# Mutations in a minibinder against a Single Cache domain-containing protein

The target was a Single Cache domain-containing protein from Campylobacterales.

Target sequence: MSNLFKFMIILLLNITFLNAESTPAQAKELVEKGVEFCKKVGVEACVEEFNKPESKFVKDDLYIWANDFDGIITAHPKKPLKGKNLYRYKDKAGNQLFKNCIEKVKTQGSGWVDYVWEHPTNGEQTLKTSFVIGIGKDQLIGAGVYK

Starting minibinder sequence: QEEEFEGLTEEELFEKAAEELLEMVEINFPEEDEEILEDIVEVLIDQVLYYFRIELQADIIDFLLDRLKEKYPDDADVFDNLRDKFRERIREQQ

Predicted starting complex, target first:
């Protein structure tokens, strides 16, 4: 780990970032509430809400993200990813995480997908698992927890 | 704090960031589509920027994109487009 990464970890030692860790059950519940919201307001409106940095579906490290079945990001409240085609994106471990999410939803309707992603508190590439589920005709939403 | 970054100068931090970026770009390098390359490299640069203060971001962005142009000269237009995108983003944040 570089000295820059060590410095960031040291700065975080005096905070209780572990108190903000979400559970898999909380992530799945958030996604299920997201689906209910989409049924109420429609897919376009719910995805717009999920994309807001101050979305009511954002709680510390837990948030809803979305992409369509072409791999184009349609919502991400933590990074300016909307509109980017990440279908072929490989995480640090070599997983094509967005492709894998699309395949999970197309074959099973919903489920868990493992990958590596930036932790919102410390910026480190961290093991993550997300519950994903389809919304509308050709999109999915997900929310994940870090290990 | 920043004074506790032992043994690393600004130049050394820039070089380390470039090394990490080039590794991830090689892992992700698509053969087929410049638009997909641009989107992926943008994400990778954003991941590197997390480790740099706002005051250094314009400098580190230029440094990283210059190194990418050196390694992948055939894709220089992709990296020039990204430079314009990041310069606009930084302008909007000020």
């Amino acid at each position: 780990m570089s000295n820059l990464f060590k410095f960031m970890i040291i700065l975080l030692l005096n905070i209780t970032f572990l108190n903000a860790e979400s559970t898999p059950a909380q992530a799945k519940e958030l996604v299920e509430k997201g689906v209910e919201f989409c049924k109420k307001v429609g897919v376009e409106a719910c995805v717009e809400e999920f994309n807001k940095p101050e979305s009511k579906f954002v709680k510390d490290d837990l948030y809803i993200w979305a992409n369509d079945f072409d791999g184009i990001i349609t919502a991400h409240p933590k990074k300016p990813l909307k509109g980017k085609n990440l279908y072929r994106y490989k995480d640090k471990a070599g997983n094509q995480l967005f492709k894998n999410c699309i395949e999970k939803v197309k074959t099973q309707g919903s489920g868990w997908v493992d990958y590596v992603w930036e932790h919102p508190t410390n910026g480190e590439q961290t093991l993550k698992t997300s519950f994903v589920i389809g919304i509308g005709k050709d999109q999915l939403i997900g929310a994940g927890v870090y290990k | 704090q920043e004074e506790e970054f032992e043994g690393l100068t600004e130049e050394e931090l820039f070089e380390k960031a470039a090394e990490e970026l080039l590794e991830m770009v090689e892992i992700n390098f698509p053969e087929e589509d410049e638009e997909i390359l641009e989107d992926i490299v943008e994400v990778l640069i954003d991941q590197v920027l997390y480790y740099f203060r706002i005051e250094l971001q314009a400098d580190i962005i230029d440094f990283l994109l210059d190194r990418l142009k050196e390694k992948y000269p055939d894709d220089a237009d992709v990296f020039d487009n990204l430079r314009d995108k990041f310069r606009e983003r930084i302008r909007e944040q000020q």

All structures and binding effects described here were predicted by computation, and none was measured.

## L8G + E20Q

The L8G + E20Q mutant had about the same predicted affinity as the starting design, which remained the template, the best design so far. The template could not be placed reliably on the target. In the mutant, neither loop residue G8 nor Q20 in helix 1 made a lasting contact.

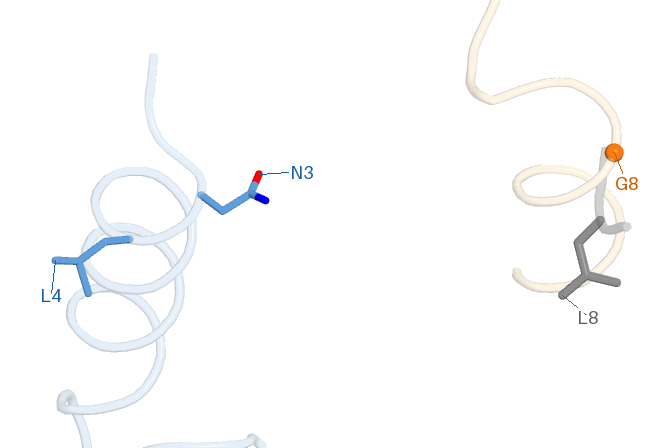
L8G near target N3 and L4, with the old side chain in gray, the new one in orange and target residues in blue. Throughout, dashed lines are the polar contacts of just the one model drawn; the text goes by what most predictions agree on, which may be fewer bonds.

## M24I + I40R

M24I + I40R was computed to be unfavorable and was dropped. It put a branched side chain in helix 1 and a positive charge in place of a hydrophobic residue in helix 2. With neither mutant nor template reliably docked, contacts offered no explanation.

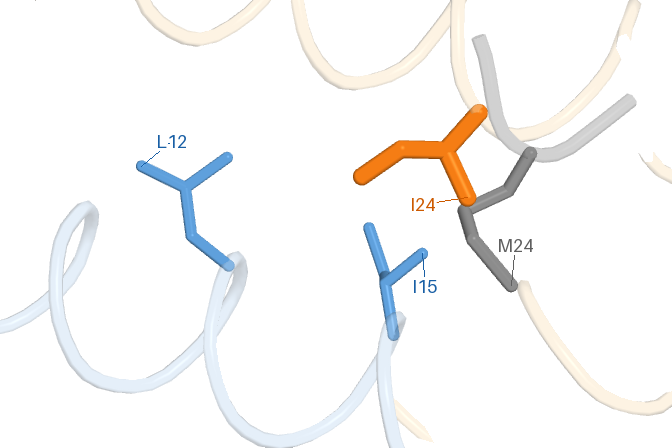
M24I with target L12 and I15, the old binder overlaid on the new pose.

## F5Y + M24E

Predicted affinity was lower for F5Y + M24E, so the template stayed. The mutations added a hydroxyl to a loop aromatic and a negative charge to helix 1. The binding mode remained uncertain, and their effects could not be separated.

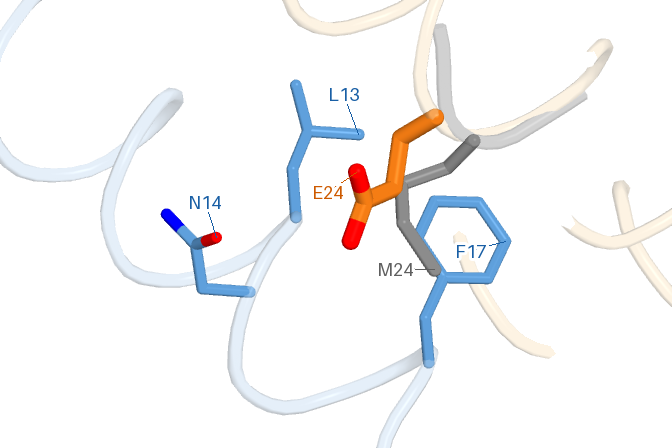
M24E with target L13, N14 and F17, the old binder overlaid on the new pose.

## M24R

M24R alone was expected to reduce affinity and was discarded. Every mutant that replaced this methionine had fared worse, hinting that its flexible, nonpolar side chain was useful, although no dependable pose supported that inference.

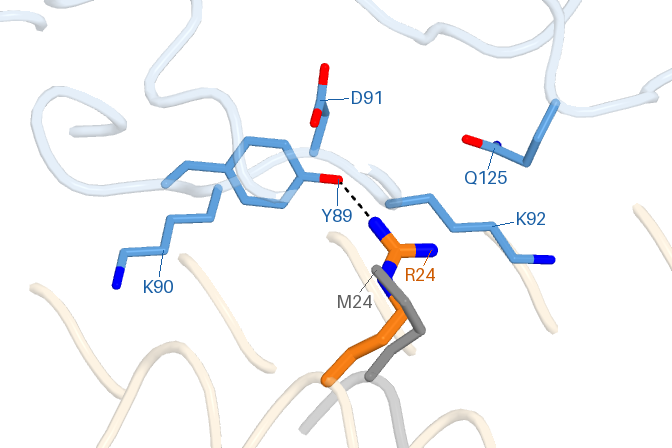
M24R with target Y89, K90, D91, K92 and Q125.

## E42D + Q47V

The helix 2 pair E42D + Q47V was computed to be unfavorable and was not kept. It shortened an acidic side chain and removed a hydrogen-bonding amide. Both new residues generally suit helices less well, but the unresolved pose left the cause open.

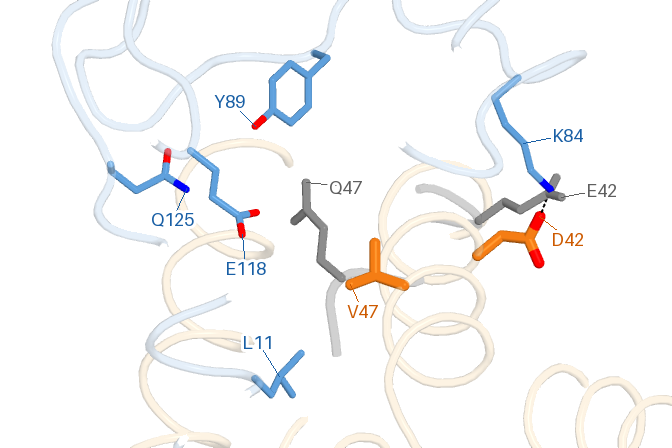
E42D + Q47V with target L11, K84, Y89, E118 and Q125.

## Q1E + Y51R

Q1E + Y51R was expected to enhance affinity greatly, and this mutant became the template. The binder now had a defined pose, although E1 made no persistent contact and R51, in helix 2, only grazed target G123. Arginine may suit the neighborhood of acidic target E124 better than tyrosine, but these sparse contacts did not explain the gain, and neither mutation was tested alone.

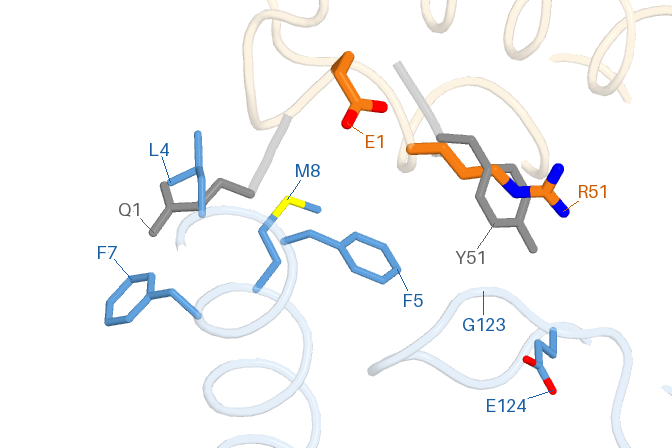
Q1E + Y51R with target L4, F5, F7, M8, G123 and E124.

## V43Q

With V43Q, predicted affinity was much lower, and the template was retained. In helix 2, V43 had rested against target L81 and L86, whereas glutamine kept only L81. A polar amide was probably a poor match for this hydrophobic patch.

Binder I27 also lost target K92, and binder E31 lost its salt bridge to target R88. New contacts from binder N28 to target Y89 and from binder Y50 to the target P120 backbone did not compensate.

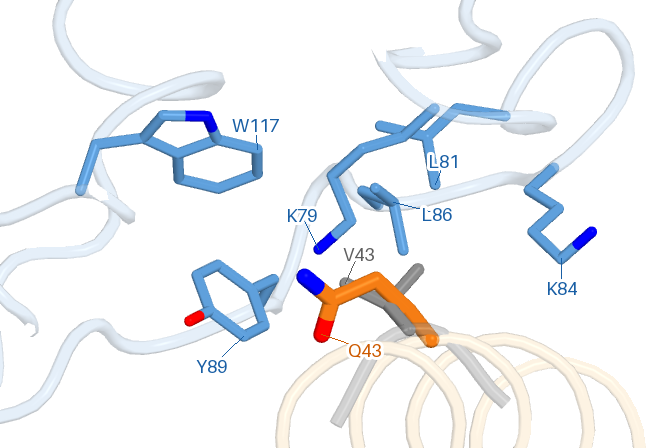
V43Q with target K79, L81, K84, L86, Y89 and W117.

## E2D

E2D was computed to be strongly unfavorable and was rejected. Neither acid at this N-terminal loop position engaged the target consistently. Binder I27 lost its packing with target K92 and binder E31 its salt bridge to target R88, but local contacts did not reveal why so conservative a mutation had this effect.

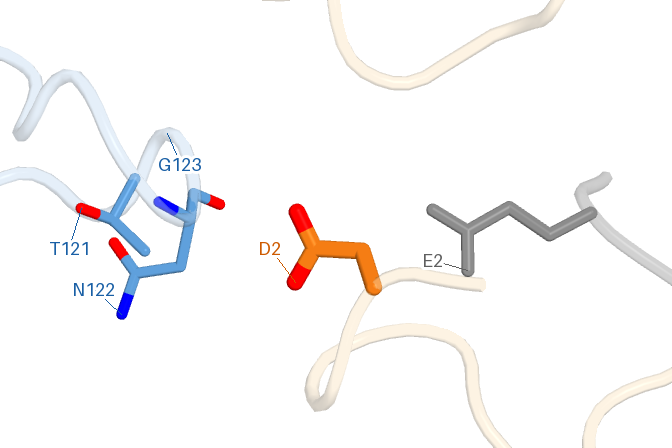
E2D with target T121, N122 and G123, the old binder overlaid on the new pose.

## I36H + Y50N

I36H + Y50N was expected to reduce affinity and was set aside. Loop residue H36 kept isoleucine's contact with target N85 and added target R88. In helix 2, Y50 had lain against target E118, while the smaller asparagine only brushed target K79 and E118. The pose shifted, and binder D33 replaced E31 as the partner of target R88, so the loss could not be assigned to either mutation.

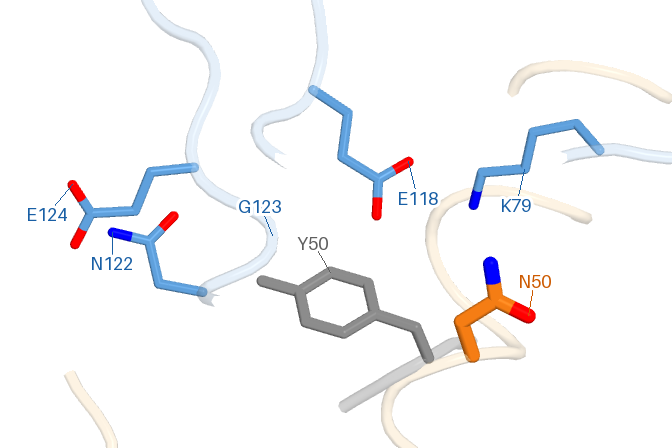
Y50N with target K79, E118, N122, G123 and E124.

## L44F

Predicted affinity fell sharply with L44F, which was not carried forward. L44, in helix 2, had made only marginal contact with target Y89, and the mutant no longer docked reliably. The larger, rigid ring may have crowded the interface or disturbed the binder's own core.

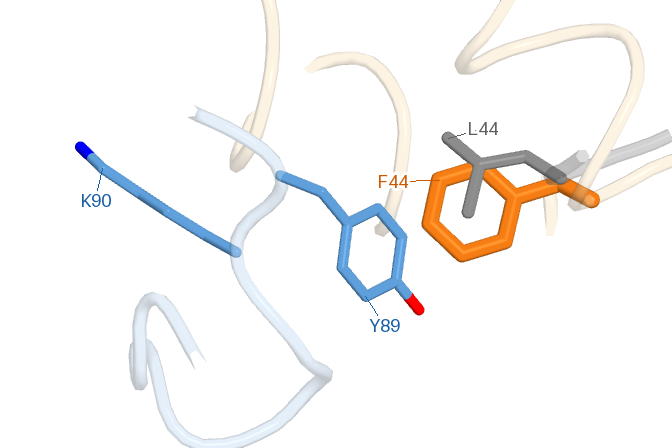
L44F with target Y89 and K90.

## D39L

D39L was computed to be highly unfavorable, leaving the template unchanged. D39, in helix 2, had leaned on target K84 and hydrogen-bonded to the target N85 backbone. Leucine kept the packing but could not form that bond, which plausibly helped position the helix.

Binder E42 also lost target K84, and binder E31 lost target R88. Binder D46 gained packing with target P80 and a salt bridge to target K84, and binder Q47 a backbone hydrogen bond with target K79, without making up the deficit.

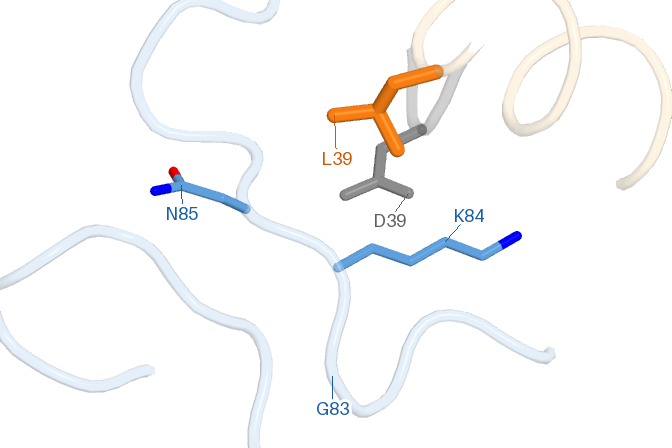
D39L with target G83, K84 and N85.

## L37D

The L37D mutant had much higher predicted affinity and became the template. Leucine at this loop position had no stable partner on the target, whereas aspartate formed a salt bridge with target R88. Binder E34 also paired with that arginine, replacing E31. Binder I40 now lay against target R88, and binder Q47 hydrogen-bonded to target Y89. The added carboxylate probably secured the acidic loop to this basic part of the target.

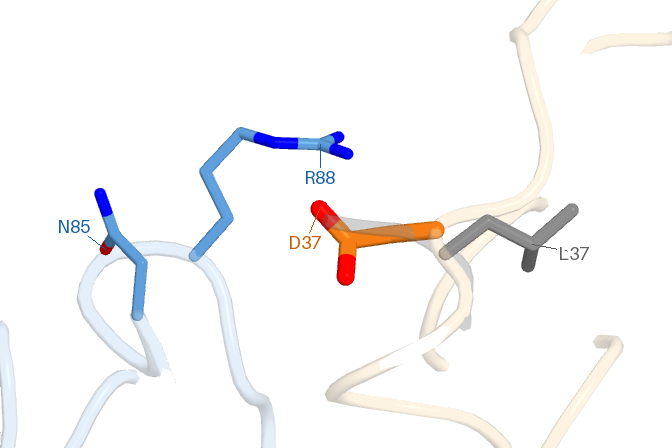
L37D with target N85 and R88.

## Y50F + Q57N

Y50F + Q57N was expected to enhance affinity, and both mutations entered the template. Y50 had contacted target E118, and phenylalanine extended this packing to target P120 and G123. Loop position 57 stayed out of the interface.

Binder V43 gained target K84 and binder R51 settled against target G123, while binder I27 lost target K90 and binder E4 approached the similarly charged target E124. Removing the hydroxyl may have let the ring fit more closely, but Y50F was not tested alone.

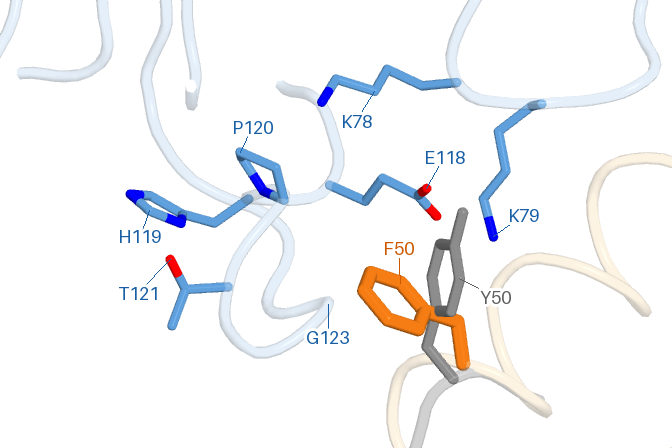
Y50F with target K78, K79, E118, H119, P120, T121 and G123.

## E1D + F50N

E1D + F50N was computed to be roughly neutral and was not adopted. D1 lost the faint contact of E1 with target N122. N50 exchanged the ring's packing for a hydrogen bond to target E118, which may have offset the loss. Binder I27 regained target K90, while binder V43 lost target L81 and binder R51 lost target G123.

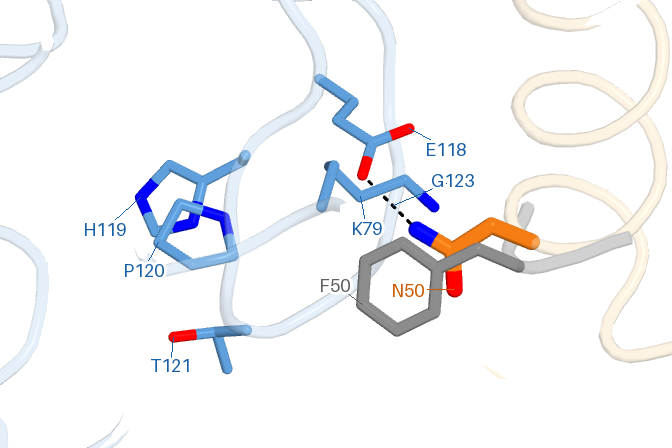
F50N with target K79, E118, H119, P120, T121 and G123.

## I40F + E42S

Predicted affinity was lower for I40F + E42S, both in helix 2, and the template was kept. F40 retained isoleucine's contacts with target R88 and Y89 and added target L86. S42 lost glutamate's salt bridge to target K84 and scarcely reached that residue.

Binder D39 also lost its hydrogen bond to the target N85 backbone. These polar losses may have outweighed new contacts from binder L44, D46 and R53 to target Y89, K79 and N122, respectively.

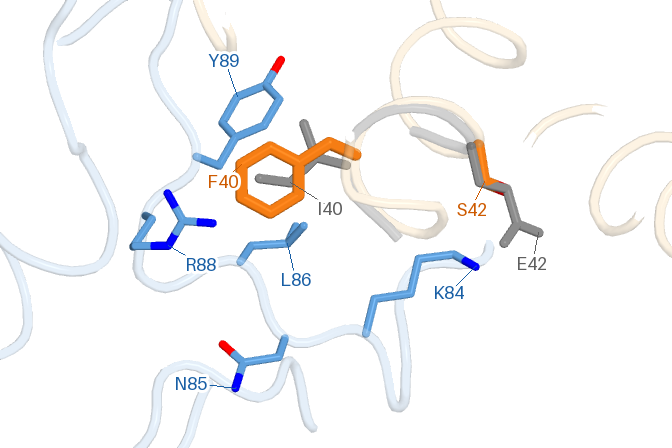
I40F + E42S with target K84, N85, L86, R88 and Y89.

## F50K

F50K left predicted affinity essentially unchanged, and the template kept F50. Lysine still lay along target E118 and G123 but lost target P120, and binder R51 lost target G123. The long aliphatic chain apparently replaced enough of the ring's packing, indicating that this position did not require an aromatic residue.

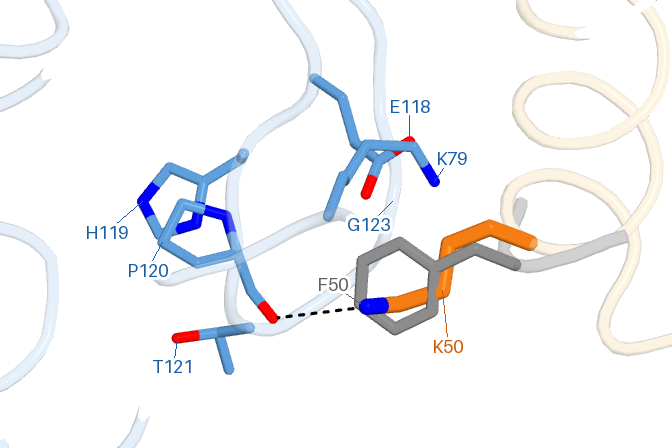
F50K with target K79, E118, H119, P120, T121 and G123.

## I40W + F50Q

I40W + F50Q was expected to reduce affinity substantially and was discarded. I40 had fitted against target R88 and Y89, whereas tryptophan only skimmed target L86 and Y89. Q50 traded the ring's packing for a hydrogen bond to target K79, and binder I27 regained target K90. Because position 50 had tolerated polar residues on this template, the bulky W40 was the likelier cause, though it was not isolated.

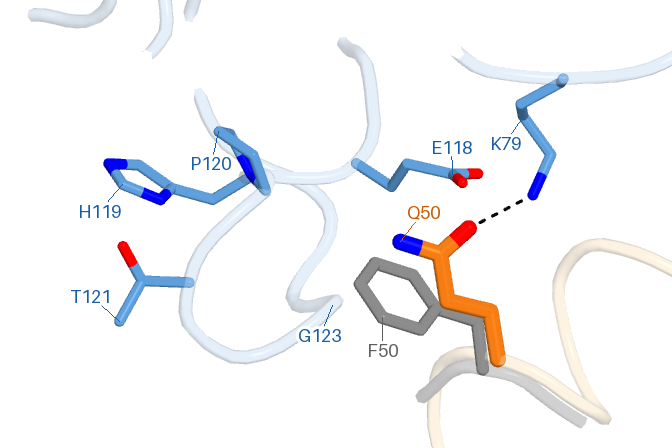
F50Q with target K79, E118, H119, P120, T121 and G123.

## N28D + D37Q

The N28D + D37Q mutant had far lower predicted affinity and did not replace the template. In helix 1, D28 preserved asparagine's packing and backbone hydrogen bond with target K90 and added target Y89. Neutral Q37 lost the salt bridge to target R88. Binder E34 lost its own bridge to that arginine, and binder M24 left target K92. Together with L37D, this pointed to the charge at position 37, although N28D may have contributed.

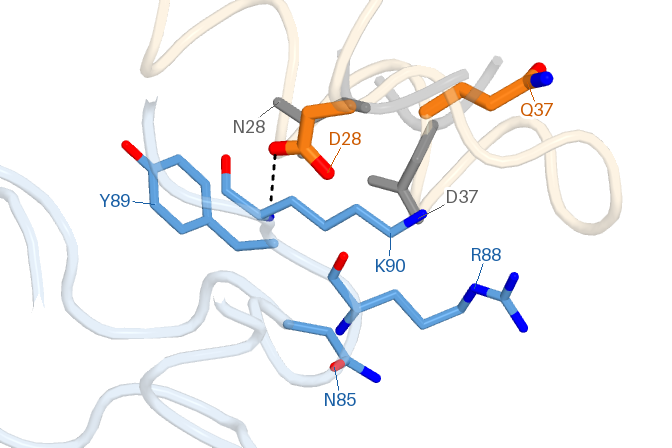
N28D + D37Q with target N85, R88, Y89 and K90.

## Final design and target preferences

The best design carried Q1E + L37D + Y50F + Y51R + Q57N. It had a confidently modelled interface and much higher predicted affinity than the starting design.

Final minibinder sequence: EEEEFEGLTEEELFEKAAEELLEMVEINFPEEDEEIDEDIVEVLIDQVLFRFRIELNADIIDFLLDRLKEKYPDDADVFDNLRDKFRERIREQQ

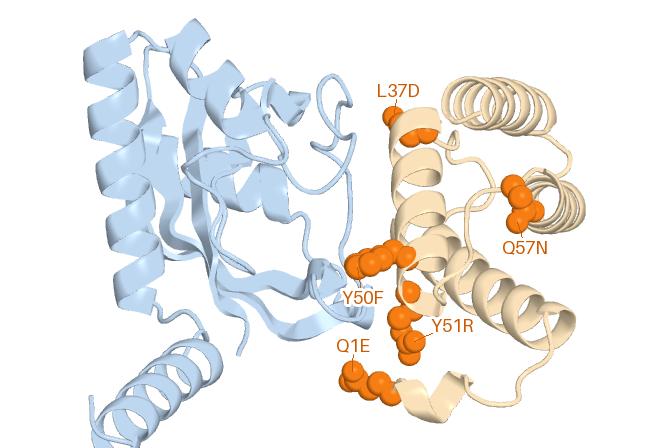
The final complex, with the target in pale blue, the binder in pale orange and side chains that differ from the start as orange spheres.

The predictions favored acidic residues facing the target's basic loop. Binder D37, the best-supported gain, joined E34 in pairing with target R88. Binder E42 formed a salt bridge with target K84, and binder D39 hydrogen-bonded to the target N85 backbone.

Between these polar contacts, the models favored modest aliphatic side chains: binder V43 against target L81, K84 and L86, and binder I40 against target R88 and Y89. Binder amides supplied hydrogen bonds, from Q47 to target Y89 and from N28 to the target K90 backbone. Binder M24 and I27 covered target K92, with M24 also reaching target D91.

Near target E118, P120 and G123, binder position 50 accepted phenylalanine, lysine or, alongside E1D, asparagine. Binder R51 lay against target G123 and E124, although its benefit was never separated from that of Q1E.

The predictions argued against removing the acids at binder positions 37 and 39, placing a polar amide at 43, introducing an aromatic ring at 44 or, for unclear reasons, shortening E2. Aromatics at 40 and serine at 42 were also disfavored, though only in combined mutants.